# Reading a nanobody's interface with a family 19 glycoside hydrolase

The starting design is a 124-residue nanobody that rests its long CDR3 loop, its CDR2 and the neighbouring framework against a glycoside hydrolase family 19 catalytic domain-containing protein from Alphaproteobacteria. All structures are computed, and each verdict on binding is a prediction from a modelled interface, not a measurement.

Target: MDFDRIRPLFGGRLTQAQVTGLNCILHATAQLPVTYRAYLLATAFHETARTMQPITERGTLDYFRRYEPETAIGRRLGNVRAGDGYLFRGRGYVQITGRTNYATAGRKLGLDLVGNPDLALRGDIAAQIMVRGSGEGWFTGRKLADYLDRSPPDHVNARRVINGTDRAALIAGHARSFEAAL

Starting design: QVQLVESGGGLVQPGGSLRLSCAASGFTFSNYYMNWVRQPPGKGLEWVSGIDPDSEDTVYADSVEGRFTIIRDNDKKMVYLQMTSLKTEDTAVYYCAKDSRENGGGSGPRIRHEGQGTQVTVSS

Numbering is sequential along each chain rather than by antibody convention, and residues belong to the binder unless marked as the target's.

D62 and E65 form salt bridges with target R65, and D99 with target R66, while W47 and I111 lie against target Y63. CDR3 hydrogen-bonds along target I162 to T165, and K98 and E114 pair with target D166 and R167, respectively. Each step modifies the working design, the best so far, and is compared with it.

## CDR2 and the near side of CDR3

Q: D57 rests on target T71 and hydrogen-bonds to the backbone of target A72, while the S100 backbone bonds to target N163. Assume D57->N/S100->L is introduced. Is binding predicted to drop?

A: Yes, sharply, so the starting design stays. The variant has no reliable placement on the target, and the lost charge cannot be separated from the added bulk as a cause.

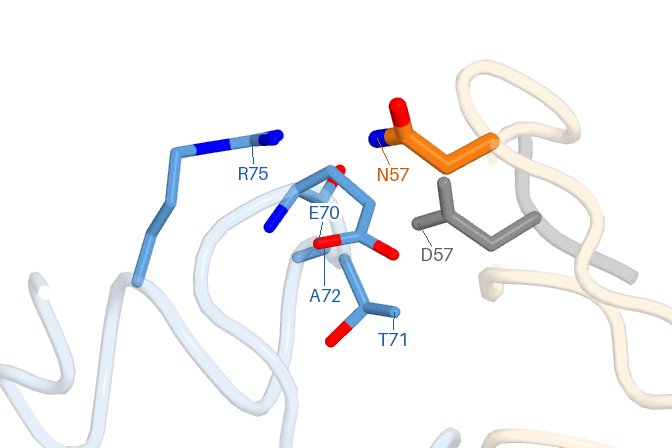
D57->N beside target T71, A72 and R75, with the old side chain gray, the new one orange and target residues blue. Only one of the repeated predictions is pictured each time, with dashes for its possible hydrogen bonds; only those that persist from model to model count as bonds in the text.

Q: Y33 lies against target I73, D57 meets target T71 and A72, and S100 bonds to target N163. Is Y33->R/D57->S/S100->Y likely to harm binding?

A: Yes, it is likely very harmful and is dropped. No trustworthy complex emerges. Arginine may be unwelcome near this arginine-rich surface, but any of the replacements could be responsible.

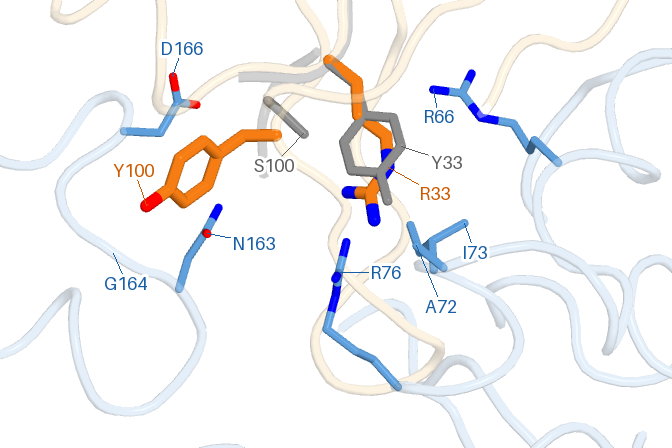
Y33->R/S100->Y laid onto the earlier pose, with target R66, I73, R76 and N163.

Q: V59 nestles against target R65 and R66. How is V59->W expected to change binding?

A: It greatly erodes predicted binding, so valine stays. Tryptophan keeps target R66 but loses R65, and CDR3 contacts rearrange. The indole is probably too large for a spot that valine fills compactly.

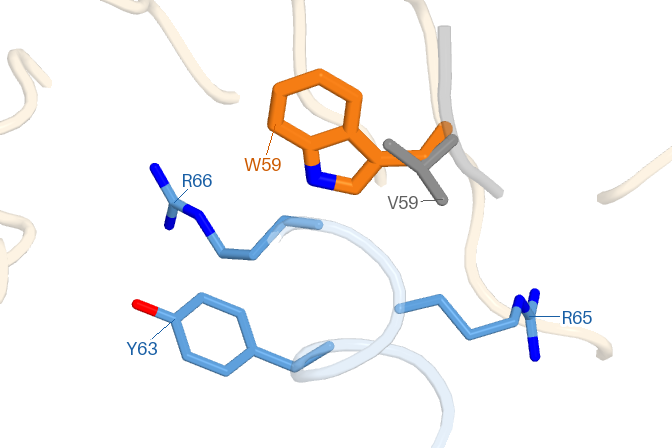
V59->W with target Y63, R65 and R66.

Q: D57 meets target T71 and A72, D99 pairs with target R66, and R101 only grazes target I73, L77, T97 and N163. Should D57->K/D99->L/R101->M be avoided?

A: Yes, predicted binding drops steeply. In a shifted pose, K57 merely brushes target E70, L99 meets target I73, and M101 lies on target N163 and G164. The salt bridges to target R66 and D166 are gone, and the new packing apparently cannot compensate.

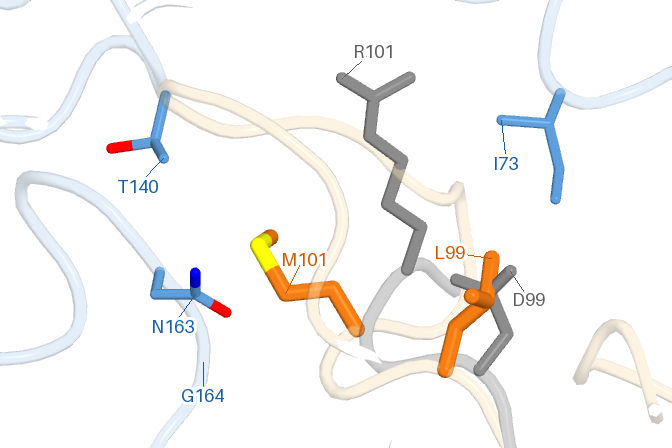
D99->L/R101->M near target I73, N163 and G164, with the old binder laid onto the new pose.

Q: D57 holds target T71 and A72, R101 has only those glancing contacts, and G104 skims target R76. Is D57->W/R101->S/G104->E predicted to weaken or strengthen the association?

A: It weakens the modelled association greatly and is discarded. The pose is too uncertain to read, though losing aspartate at 57 is a recurring suspect.

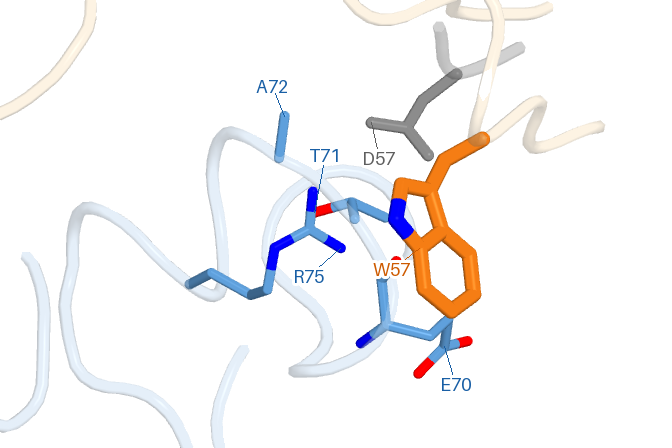
D57->W with target E70, T71, A72 and R75.

Q: S100 bonds through its backbone to target N163, and R101 sits loosely nearby. Does S100->R/R101->L raise predicted binding?

A: It doesn't; it lowers it, and the pair is set aside. R100 gains a salt bridge to target E47 and packs against target N163 and D166, but approaches the like-charged target R159. L101 hardly engages, and E102 loses hydrogen bonds. Crowding and repulsion may outweigh the new bridge.

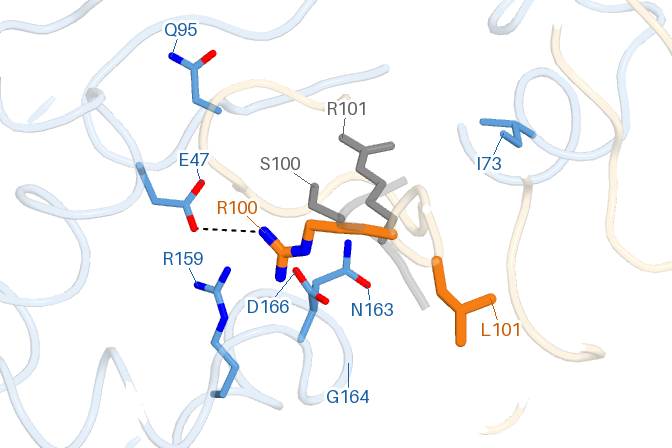
S100->R/R101->L with target E47, R159, N163 and D166.

Q: Assume D57->G alone is introduced, at the residue that meets target T71 and A72. Is binding predicted to drop?

A: Yes, by a large margin, and no dependable pose remains. D57 stays. This step isolates the position: the aspartate's contacts appear important, although glycine's flexibility could also unsettle CDR2.

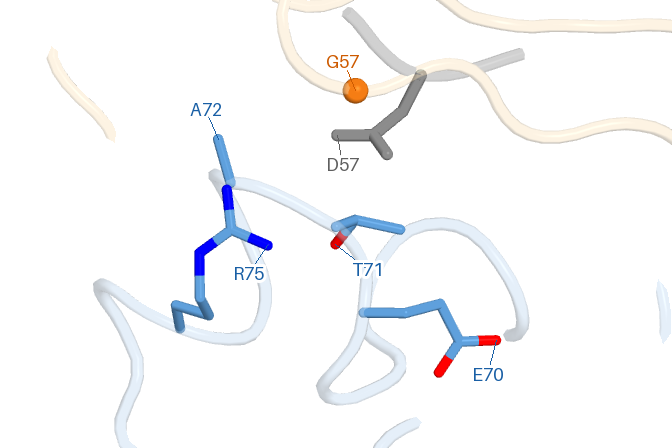
D57->G with target E70, T71, A72 and R75.

## The CDR3 tip and its supporting contacts

Q: The G108 backbone hydrogen-bonds to target E47. Is G108->K likely to be harmful?

A: Yes, likely very harmful, so glycine remains. Lysine near a glutamate looks attractive, yet the variant cannot be placed reliably. The loop may need glycine's small size or unusual backbone angles.

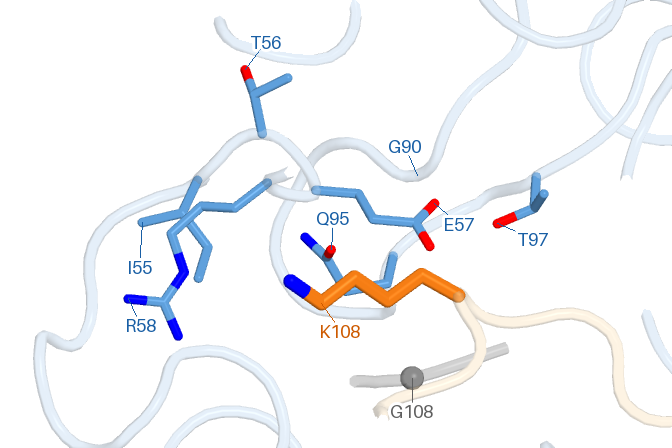
G108->K laid onto the earlier pose, with target E57, Q95 and T97.

Q: Y33 leans on target I73, while N103 and G104 just reach target R76. Briefly, what does Y33->V/N103->S/G104->P do to modelled binding?

A: It erodes it severely and is not kept. V33 still meets target I73, but S103 and P104 make no lasting contact. Target R75 switches partners from E56 to D57, and S100 loses its bond to target N163. Proline may distort the loop, though its effect is not isolated.

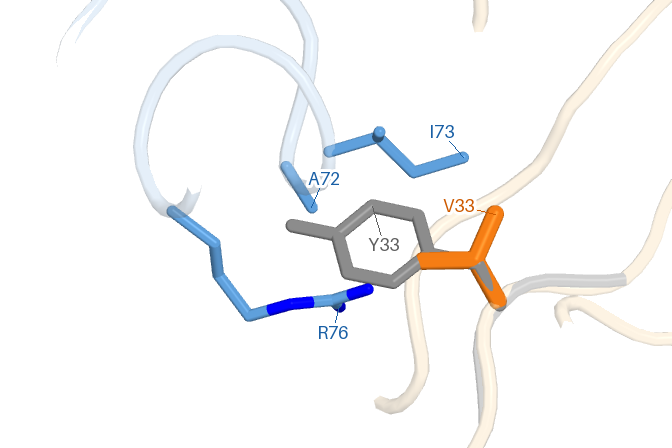
Y33->V near target A72, I73 and R76, with the old binder laid onto the new pose.

Q: P109 presses against target E47. Should P109->H be avoided?

A: No, it boosts predicted binding and enters the working design. H109 only brushes target E57, while the E56 bridge to target R75 and the S107 bond to target V94 disappear. The contacts do not explain the gain; release from proline's rigid backbone is one possibility.

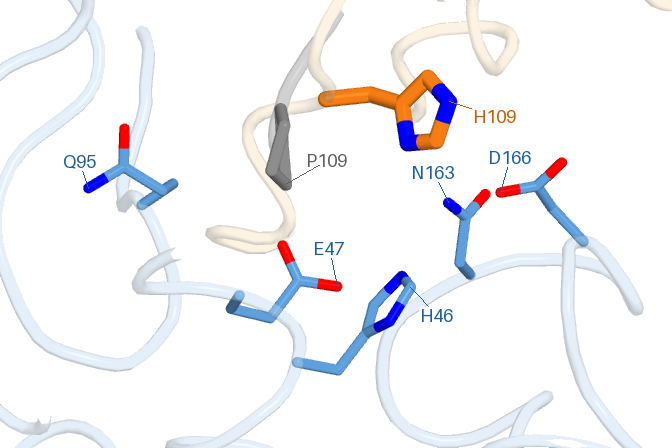
P109->H with target H46, E47, Q95 and N163.

Q: V59 still sits against target R65 and R66. Is V59->Y expected to weaken or strengthen the association?

A: It is expected to weaken it greatly, so V59 stays. Tyrosine meets target R66 and T71 as the binder shifts. Contacts now present in the working design are lost: Y33 against target R66, and a salt bridge from D52 to target R76. As with tryptophan, a large ring seems to fit poorly.

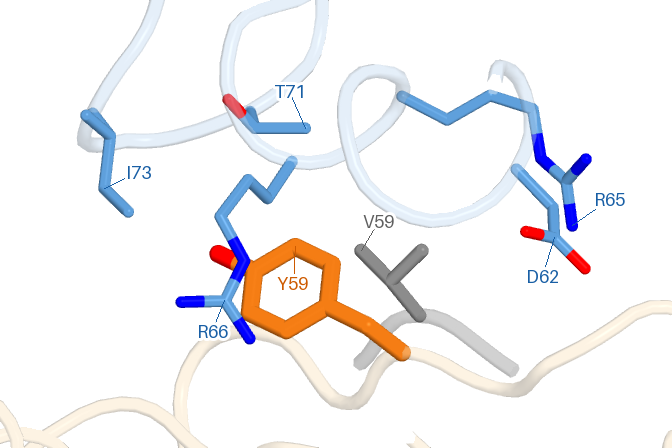
V59->Y with target R65, R66 and T71.

Q: S100 now only grazes target N163 and D166, G105 has no stable partner, and S107 rests on target N163. Does S100->G/G105->I/S107->L raise predicted binding?

A: It does, and all three are carried forward. The G100 backbone bonds to target N163, and I105 lies against target R76 and L77. L107 settles among target V94, I96, F139 and I162, with backbone bonds to target I162 and N163. Burying this hydrophobic patch plausibly helps, but the credit belongs to the set.

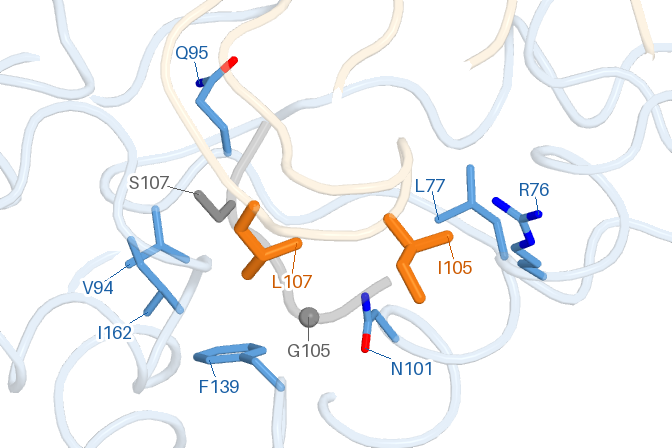
G105->I/S107->L with target R76, L77, V94, F139 and I162.

Q: P53 has no persistent target contact, and in the current model the H109 backbone bonds to target E47. Assume P53->G/H109->G is introduced. Is binding predicted to drop?

A: No, it is predicted to rise, and both join the working design. G53 finds no regular partner and G109 scarcely reaches target E47, so contacts offer no explanation. Freer backbones may let the loops settle with less strain.

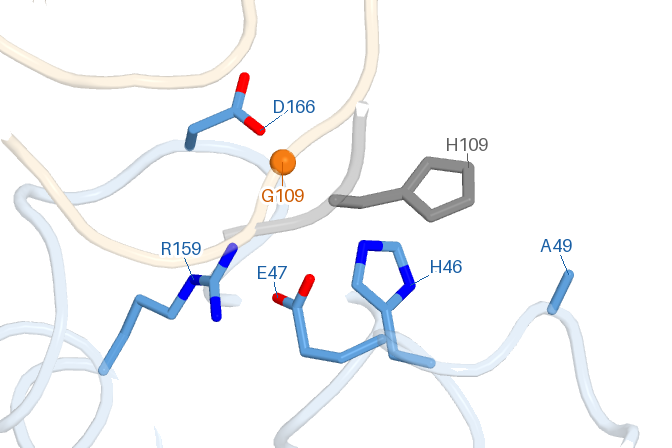
H109->G with target H46, E47, R159 and D166.

Q: G108 now lightly touches target E47, V94, Q95, R159 and N163. Is G108->T likely to harm binding?

A: Yes, it is likely harmful and is rejected. Threonine packs against target Q95, but D52 loses its bridge to target R76, and R112 its bond to target H46. Together with the lysine result, this suggests that the turn accommodates a side chain poorly.

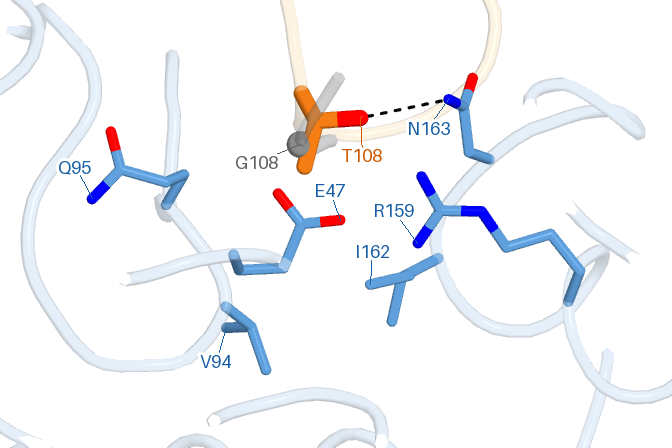
G108->T with target E47, V94, Q95 and N163.

## The polar flanks of CDR3

Q: R101 now forms a salt bridge with target E57 and hydrogen-bonds to target Y67 and T97. The N103 backbone bonds to target R76, and G104 skims target Y67 and I73. In short, how does R101->Y/N103->P/G104->D change predicted binding?

A: It erodes it, and the working design stands. Y101 lies instead against target E47 and N163, while P103 and D104 hold no steady contact. Losing the arginine's polar network is a plausible cause, as is stiffening the loop.

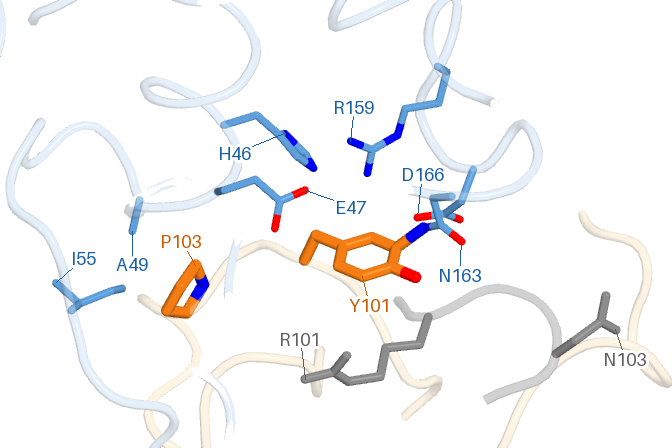
R101->Y/N103->P near target E47, R159 and N163, with the old binder laid onto the new pose.

Q: V59 touches target R65 and R66, N103 bonds to target R76, and L107 fills the hydrophobic patch. Should V59->Q/N103->E/L107->I be avoided?

A: Yes, computed binding drops. Q59 and I107 keep the same packing partners, but I107 lacks the backbone bond to target I162. E103 gains a bridge to target R76 while D52 loses its own. The new charge may simply replace an existing partner, and beta-branching at 107 may misalign the backbone.

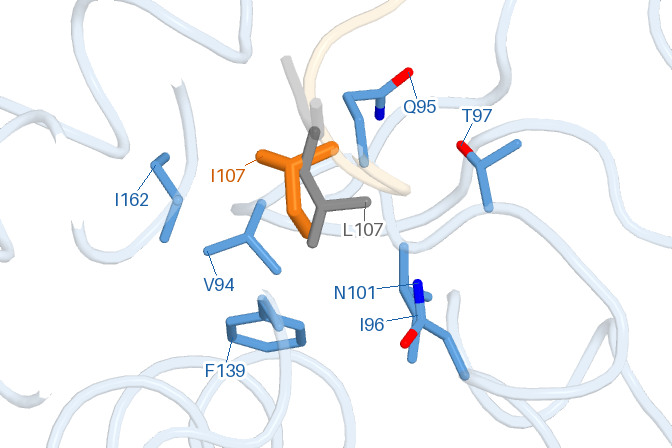
L107->I with target V94, I96, F139 and I162.

Q: R112 hydrogen-bonds to target H46 and lies against the like-charged target R167. Is R112->N predicted to weaken or strengthen the association?

A: Neither; the prediction is about level, and R112 is retained. Asparagine only grazes target R167. Lost contacts and relieved repulsion may roughly cancel.

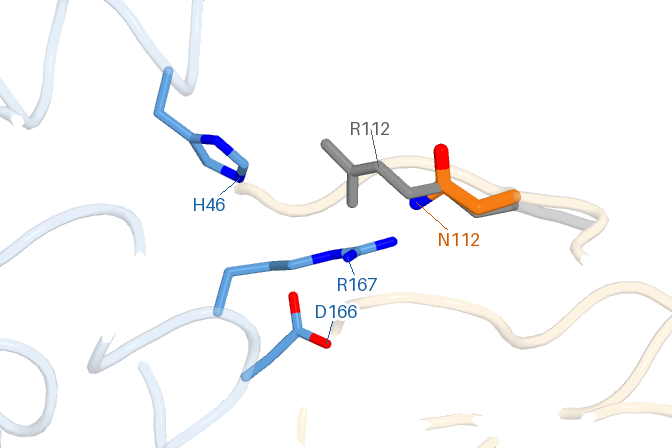
R112->N with target H46, D166 and R167.

Q: R101 engages target E57, Y67 and T97, E102 bonds to target N163 and G164, and R112 meets target H46 and R167. Does R101->W/E102->R/R112->H raise predicted binding?

A: It doesn't; it lowers it, and none is adopted. All three new residues make only faint contact, and L107 loses its packing against target I162. Since 112 tolerates asparagine, positions 101 and 102 are the likelier causes.

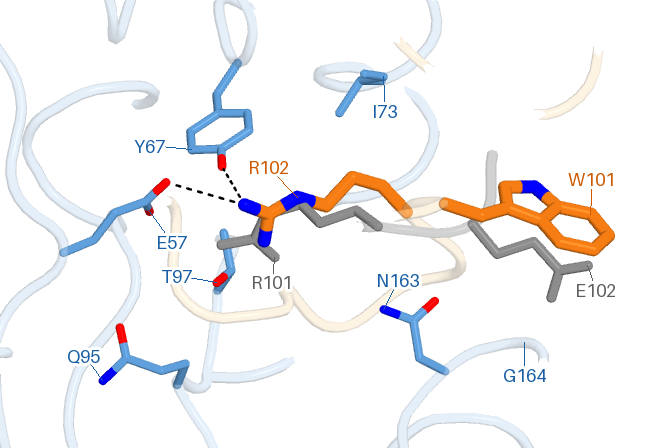
R101->W/E102->R with target E57, Y67, T97, N163 and G164.

## The whole interface

The best design carries P53->G/S100->G/G105->I/S107->L/P109->G. It is predicted to bind far better than the start, with a confidently modelled interface.

Final design: QVQLVESGGGLVQPGGSLRLSCAASGFTFSNYYMNWVRQPPGKGLEWVSGIDGDSEDTVYADSVEGRFTIIRDNDKKMVYLQMTSLKTEDTAVYYCAKDGRENGIGLGGRIRHEGQGTQVTVSS

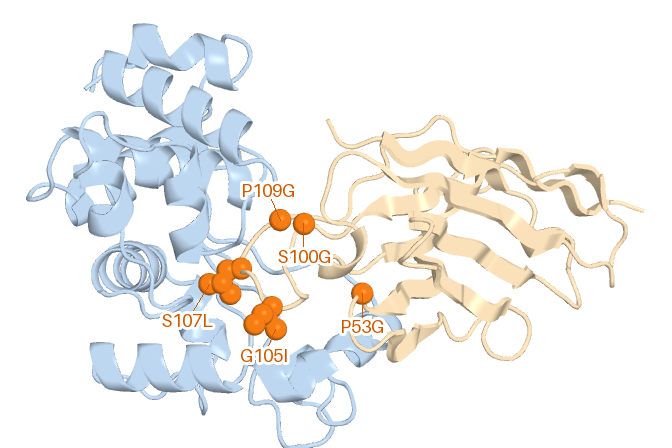
The final complex, with the target pale blue, the binder pale orange and side chains that differ from the start as orange spheres.

The predictions favor a binder that meets this target's arginines with acids: D62 and E65 for target R65, D99 for target R66, D52 for target R76 and E114 for target R167. Those pairings come from the modelled structure, while single replacements more directly support aspartate at 57, compact valine at 59, glycine at 108 and giving up proline at 109.

In CDR3, they favor leucine at 107 against target V94, I96, F139 and I162, isoleucine at 105 and glycine at 100, a group tested only together. Beside these, R101 and E102 supply polar contacts, while 112 appears more forgiving.

The predictions disfavor large aromatics at 59 and lysine or threonine at 108. With less certainty, because the replacements come in combinations, they also disfavor bulk at 100, aromatics at 101 and proline at 103 or 104. A new contact is best weighed against the contacts it displaces.